Designing a minibinder against a RES family NAD+ phosphorylase from Micrococcales

Target sequence: MHGNTRLGNEFNPGAGGRTRFAFFLRPPVPVLYAATTEEAAISESILHDVPAAGGQVRPRDYQGRVVSRLKTTTDLRLVSFHGLGLRQLGIEPRQLTDTESIHYDRTVQWAEAAHEFERQGRRAHGTSWMSRRCNSDKAVMLFGDRVPADALAIDASYGRAFDLPADLAWLSDFCAPLHIDVVG

Starting binder: SDDDLPDPENIDVNKLTLAQVRKLFRMALEIKISKKVLVKLFEFLEVVPMREDPSGKIRFTPLPKDVKINN

Computed backbone of the complex, before any changes:
């Protein structure tokens, strides 16, 4: 267990357990999860298991966690698991994105299909869906074998590390309107 | 519903009724179906750019523990 230093634009090559949309194929397609806003990123990670009515965030939920800001240097194409297309088919997007972890073998199959899908001879760079907690914000997952190496740049002017007291204080202020106490 | 579905190995997406398409997507949410069929069904989904909105070129990623911050 020797760490690669992992930057905010570094794809996960297959480490860890199954998630909603990873991993598939052999060798596994590397993936990167991101969100369009700070709120969505925190909600999909640190706040993932906190009830909508409120609750607590404990040290095990935020210790060692870092938020980075990324910039795209080129347009990336995403298969949309939200929006009008799914609703026209009679499927609420939440039926895909609110699944329990025991159903991830099916949602991973959707990610694999998006990876293979072509439109007009062009493949997608990833998928997008609506954040479970933040109604207006998107989550994305990118395929490491499709995204060009220089397509994601880290914005060095931004970062939060929740082991740092100032950033933990920021997290507490962020969580307060949500009725979430940051303990510790 | 109870609509008959075509043979999965011989599905022509252009000949599916809307009811059949809806049934296939619902099945894909509940059970694994053929990847070939699912990829063909994705013709009904939107492909959108990962565009920067007016607020800038900003994307956020929570990092795993043990990742060093690049300063």
């Amino acid at each position: 267990m020797h760490g690669n230093t992992r930057l905010g634009n570094e794809f996960n090559p297959g480490a860890g357990g199954r998630t909603r949309f990873a991993f598939f194929l052999r060798p596994p397609v590397p993936v990167l999860y991101a969100a369009t806003t700070e709120e969505a990123a925190i909600s999909e990670s640190i706040l993932h298991d906190v009830p909508a009515a409120g609750g607590q965030v404990r040290p095990r939920d935020y210790q060692g966690r870092v938020v980075s800001r990324l910039k795209t240097t080129t347009d990336l194409r995403l298969v949309s698991f939200h929006g009008l297309g799914l609703r026209q088919l009679g499927i609420e997007p939440r039926q895909l994105t609110d699944t329990e972890s025991i159903h991830y073998d099916r949602t991973v199959q959707w990610a694999e299909a998006a990876h293979e899908f072509e439109r007009q001879g062009r493949r997608a760079h990833g998928t997008s869906w609506m954040s479970r907690r933040c109604n207006s914000d998107k989550a994305v997952m990118l395929f490491g074998d499709r995204v060009p190496a220089d397509a994601l740049a880290i914005d060095a002017s931004y970062g939060r590390a929740f082991d740092l007291p100032a950033d933990l204080a920021w997290l507490s202020d962020f969580c307060a309107p949500l009725h979430i106490d940051v303990v510790g | 519903s109870d609509d008959d579905l075509p043979d999965p190995e011989n599905i022509d997406v252009n000949k599916l009724t809307l009811a059949q398409v809806r049934k296939l997507f619902r099945m894909a949410l509940e059970i694994k179906i053929s990847k070939k069929v699912l990829v063909k069904l994705f013709e009904f989904l939107e492909v959108v750019p990962m565009r920067e909105d007016p607020s800038g070129k900003i994307r956020f990623t929570p990092l795993p523990k043990d990742v060093k911050i690049n300063n």

All structures and binding effects here come from computation, not from experiment.

1. Problem: What does D66Y do in a late loop of the binder? Solution: Predicted binding is unchanged. Asp66 has no stable partner, and Tyr66 only grazes target Arg6, so the ring adds little. The starting design remains the baseline.

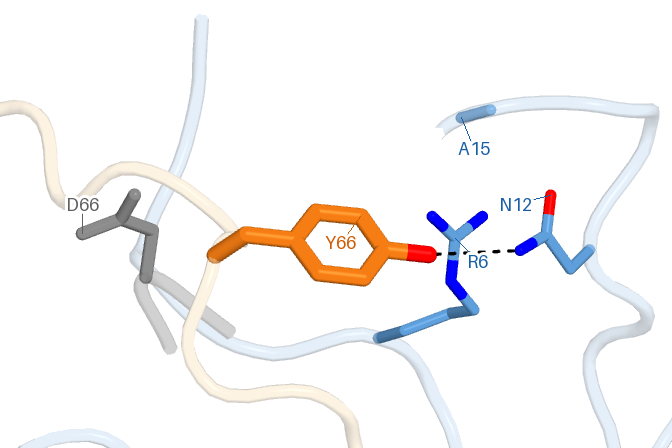
D66Y near target Arg6, Asn12 and Ala15, with the old binder overlaid on the new pose: old side chain gray, new orange, target residues blue. Only one of the repeated predictions is pictured each time, with dashes for its possible hydrogen bonds; the discussion ignores those that don't recur across predictions.

2. Problem: How does L45R fare, just after the binder's second helix? Solution: The mutant ranks far lower. Leu45 nestles against target Val79, Phe81 and Leu86, and its backbone hydrogen-bonds to Arg119. With arginine, the model cannot place the binder reliably. This hydrophobic patch probably resists burying a charge.

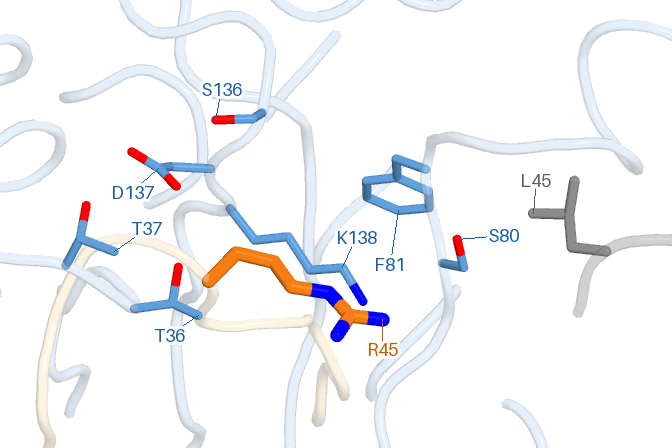
L45R overlaid on the earlier pose, with target Ser80, Phe81 and Lys138.

3. Problem: What about L45H at the same position? Solution: The binder is much less likely to bind, by the model, and again has no dependable pose. Histidine is usually neutral, so the two mutants together suggest that the site needs a nonpolar side chain of leucine's shape.

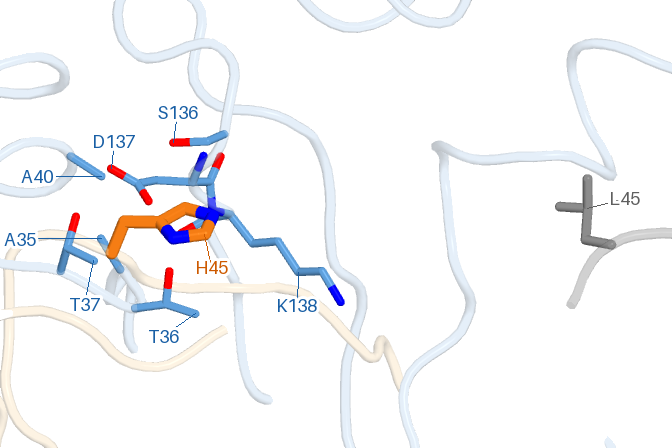
L45H overlaid on the earlier pose, with target Thr36, Thr37 and Asp137.

4. Problem: What follows from L18K in the binder's first helix? Solution: Predicted binding is improved. Leu18 only brushes target Gln88 and Leu89, whereas Lys18 hydrogen-bonds to the Gln88 backbone. Binder Arg22 moves its own bond from that backbone to Leu89's. A long polar side chain seems to suit this edge. L18K joins the baseline.

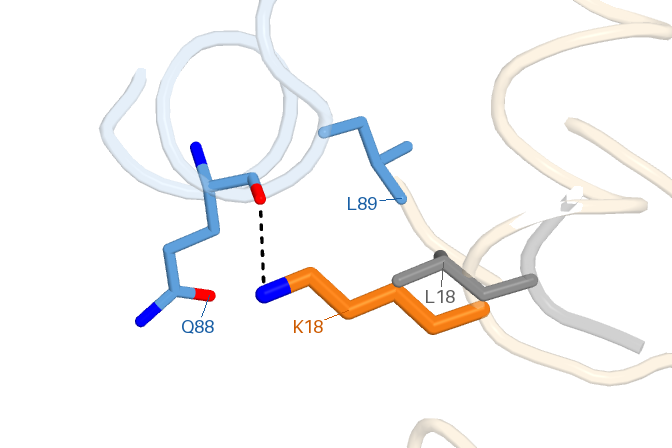
L18K beside target Gln88 and Leu89.

5. Problem: How does I31G affect the loop between the binder's helices? Solution: This mutant is predicted to bind more tightly. Ile31 grazes target Arg106, and Gly31 grazes Arg106 and Gln109. Binder Arg22 now bonds to the backbones of target Arg87 and Gln88 instead of Leu89, and binder Leu29 regains target Ile91, though Lys18 loses its bond. Glycine may ease the turn and let the helix settle. I31G is carried forward.

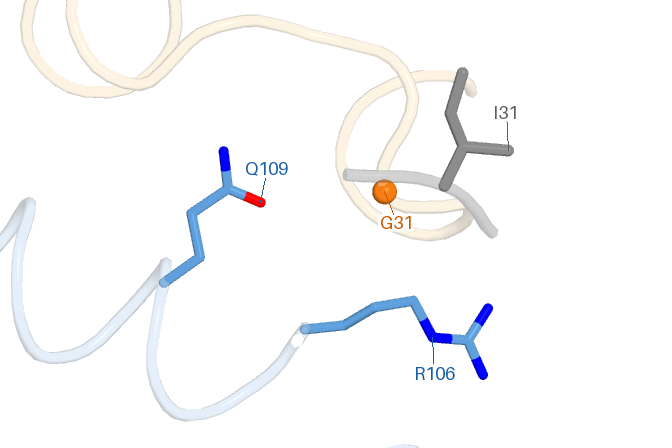
I31G near target Arg106 and Gln109.

6. Problem: What happens with E46R, just before the binder's first strand? Solution: It ranks about level with the baseline, although the pose shifts. Both residues hydrogen-bond to target Ser80 backbone to backbone, which may be why reversing the charge matters little.

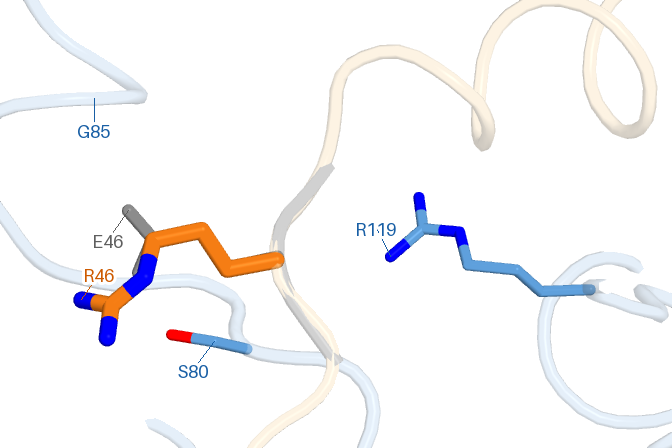
E46R with target Ser80, Gly85 and Arg119.

7. Problem: What does K35N do in the binder's second helix? Solution: Predicted binding stays about the same. Lys35 forms salt bridges with target Glu112 and Glu116. Asn35 still rests against Glu112 and hydrogen-bonds to Glu116, so a neutral polar group appears sufficient.

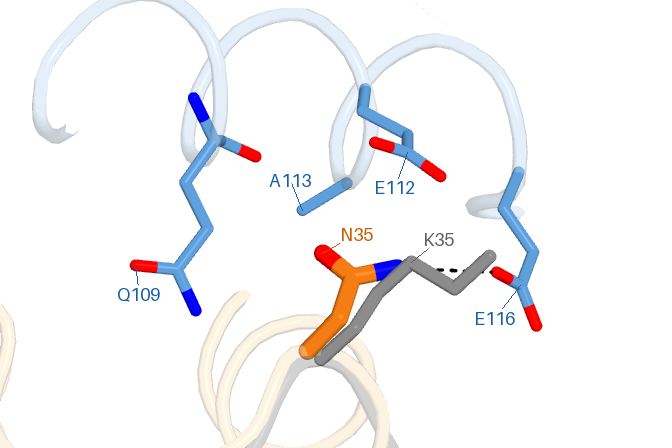
K35N facing target Glu112 and Glu116.

8. Problem: How does E30K fare at the end of the binder's first helix? Solution: The ranking holds steady. Glutamate and lysine both make only glancing contact with target Arg106, probably too little for charge to count.

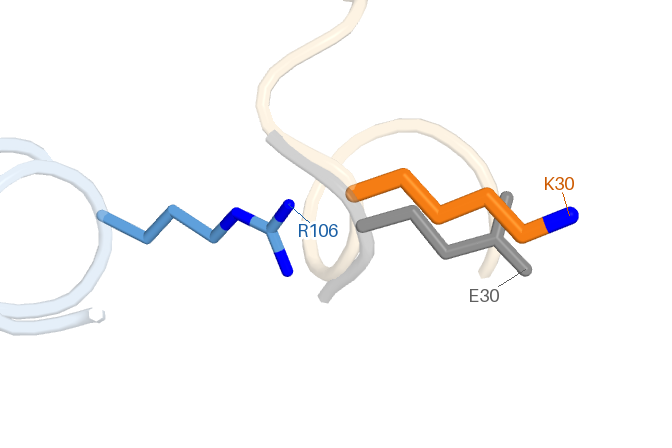
E30K near target Arg106.

9. Problem: What comes of V48I in the binder's first strand? Solution: Predicted binding is unchanged. Isoleucine keeps valine's backbone hydrogen bond with target Leu78 and adds packing against Leu78 and Ser80, but the extra contact brings no clear benefit.

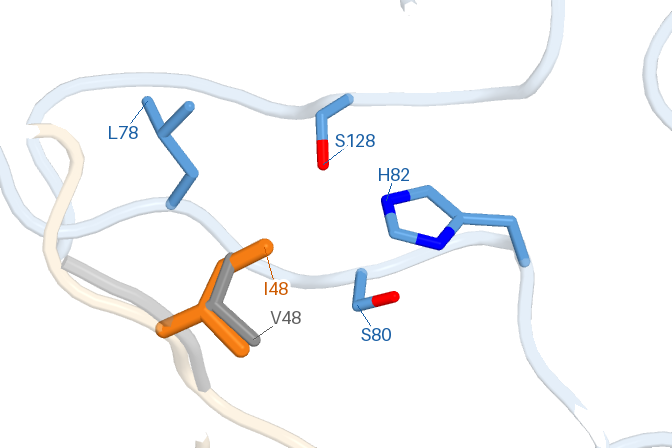
V48I beside target Leu78 and Ser80.

10. Problem: What is the effect of F42A in the binder's second helix? Solution: The mutant is predicted to bind far more weakly. Phe42 fills a pocket made by target Val79, Phe81, Trp110, Ala113, Ala114 and Phe117. Ala42 reaches only Phe117, presumably leaving a hole in the hydrophobic core of the interface.

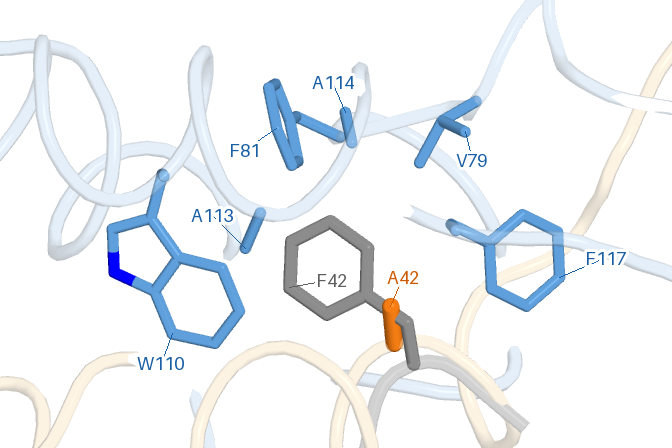
F42A among target Val79, Phe81, Trp110 and Phe117.

11. Problem: How does E30Q compare with the baseline? Solution: The two rank alike. Gln30, like Glu30, just skims target Arg106. Negative, positive and neutral side chains all serve at this binder position.

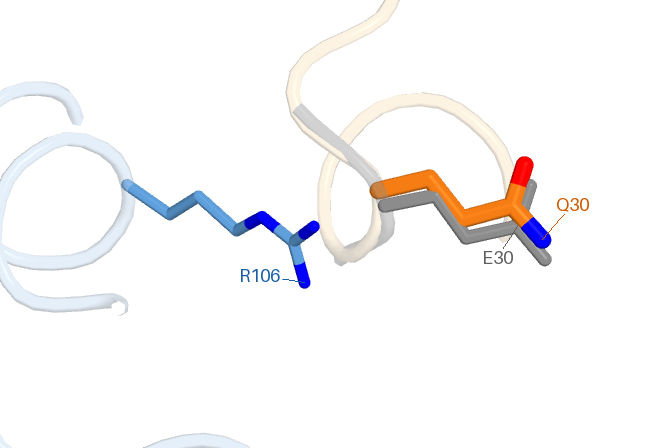
E30Q near target Arg106.

12. Problem: What does F25V do in the binder's first helix? Solution: Predicted binding hardly moves. Phe25 lies against target Leu89, Ile91 and Trp110, and Val25 keeps the first two. Binder Leu45 picks up target Leu86 and Leu89, which may compensate.

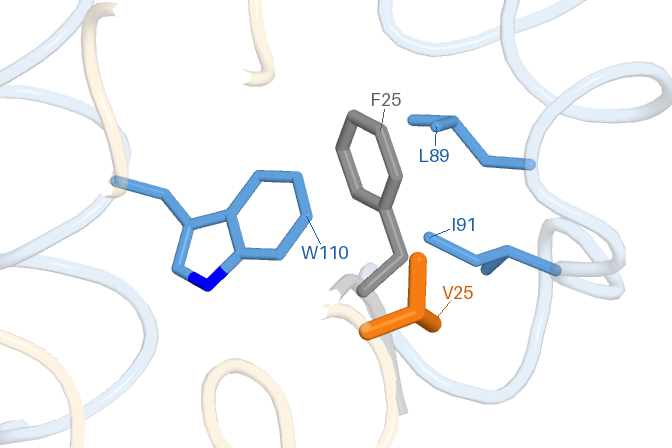
F25V with target Leu89, Ile91 and Trp110.

13. Problem: How does V48K fare in the binder's first strand? Solution: The mutant is about as likely to bind, by the model. The pose shifts, but Lys48 retains the backbone bond with target Leu78. As with V48I, the main chain seems to matter more than the side chain.

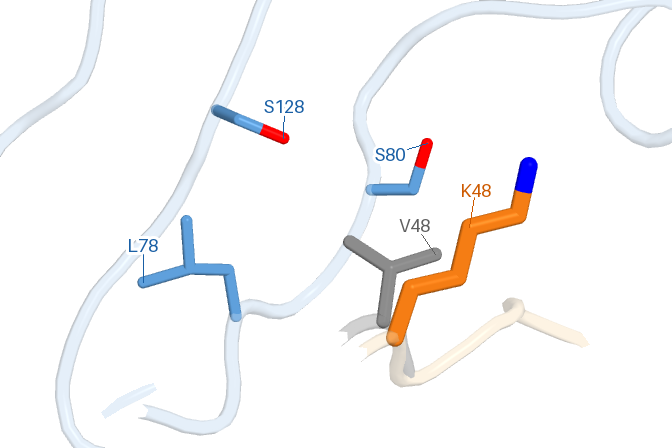
V48K beside target Leu78 and Ser80.

14. Problem: What follows from F25D in the binder? Solution: Predicted binding is sharply reduced. Asp25 gives up phenylalanine's contacts with target Leu89, Ile91 and Trp110 and hydrogen-bonds to Gln95 instead. The pose shifts, and binder Arg22 loses its bonds to the target backbone. Since valine is tolerated, the likely cause is a charge on a hydrophobic surface rather than the missing ring.

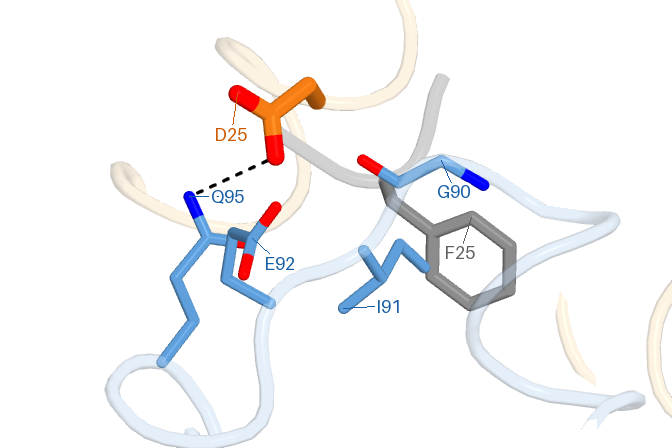
F25D near target Ile91 and Gln95, with the old binder overlaid on the new pose.

15. Problem: What happens with I58H in the binder's second strand? Solution: It ranks neither higher nor lower. Ile58 leans on target Thr36, while His58 only brushes Thr36, Thr37 and Asp137. In the shifted pose, binder Arg59 gains a backbone bond with Thr36, perhaps offsetting the loss.

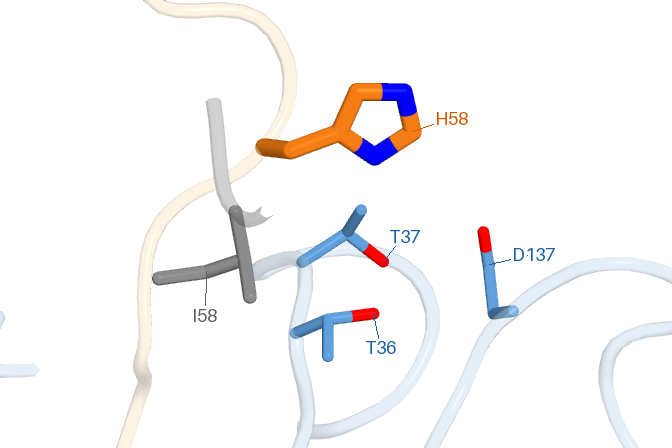
I58H near target Thr36, Thr37 and Asp137, with the old binder overlaid on the new pose.

16. Problem: What does P49R do in the binder's first strand? Solution: The mutant ranks higher. Both proline and arginine rest against target Asp75, but binder Glu52 gains a salt bridge with target Lys71, and binder Val48 now packs against target Leu78. Removing proline may let the strand lie better, and a positive charge near Asp75 may also help. P49R enters the baseline.

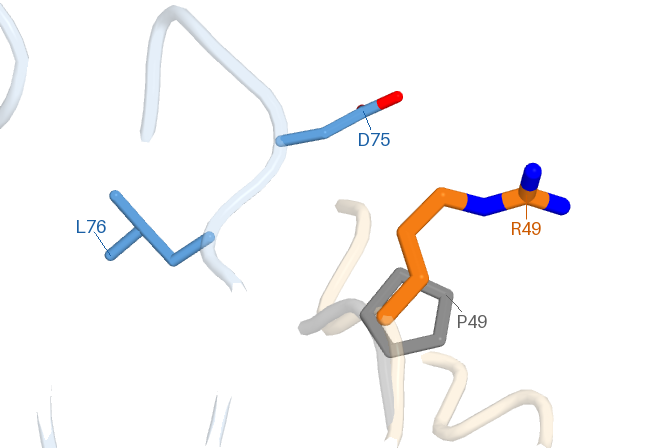
P49R beside target Asp75 and Leu76.

17. Problem: How does D66S fare in the binder's late loop? Solution: Predicted binding is unchanged. In this baseline Asp66 hydrogen-bonds to target Gln120, whereas Ser66 finds no lasting partner. That bond appears dispensable.

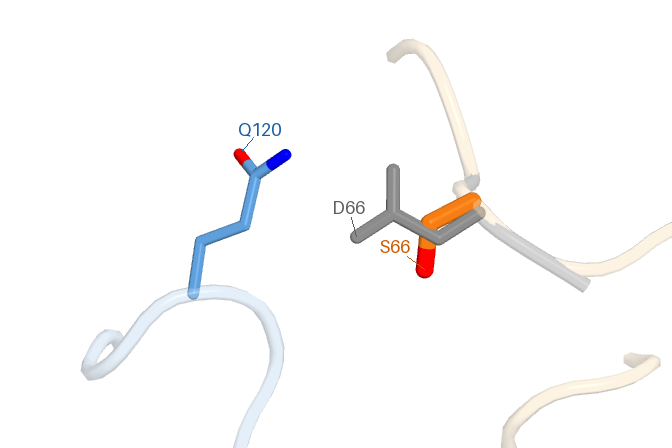
D66S near target Gln120.

The best design is L18K/I31G/P49R, which ranks far higher than the start and has a confidently predicted interface.

Final binder: SDDDLPDPENIDVNKLTKAQVRKLFRMALEGKISKKVLVKLFEFLEVVRMREDPSGKIRFTPLPKDVKINN

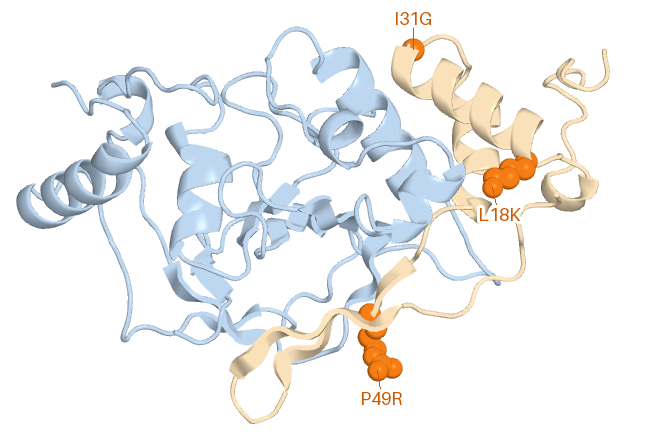
The final complex, with the target pale blue, the binder pale orange and the side chains changed by L18K/I31G/P49R as orange spheres.

What does this target want from a binder? The predictions favor a hydrophobic core: a large residue like Phe42 in the pocket bounded by target Val79, Phe81, Trp110 and Phe117, Leu45 against target Val79 and Phe81, and a nonpolar residue, phenylalanine or valine, at binder position 25 against target Leu89 and Ile91. Binder Leu29, Leu38 and Val39 extend this surface, though they are untested.

Alongside the core, the predictions favor backbone pairing of binder residues 46, 48 and 50 with target Ser80, Leu78 and Leu76, and arginine over proline at binder position 49. They also favor lysine over leucine at binder position 18 and glycine in the turn at 31. Binder positions 30, 35, 46, 48, 58 and 66 accept every replacement tried. The edits to avoid, by the model, are those that empty the pocket at binder position 42 or put charged or polar groups at 45, or an acid at 25.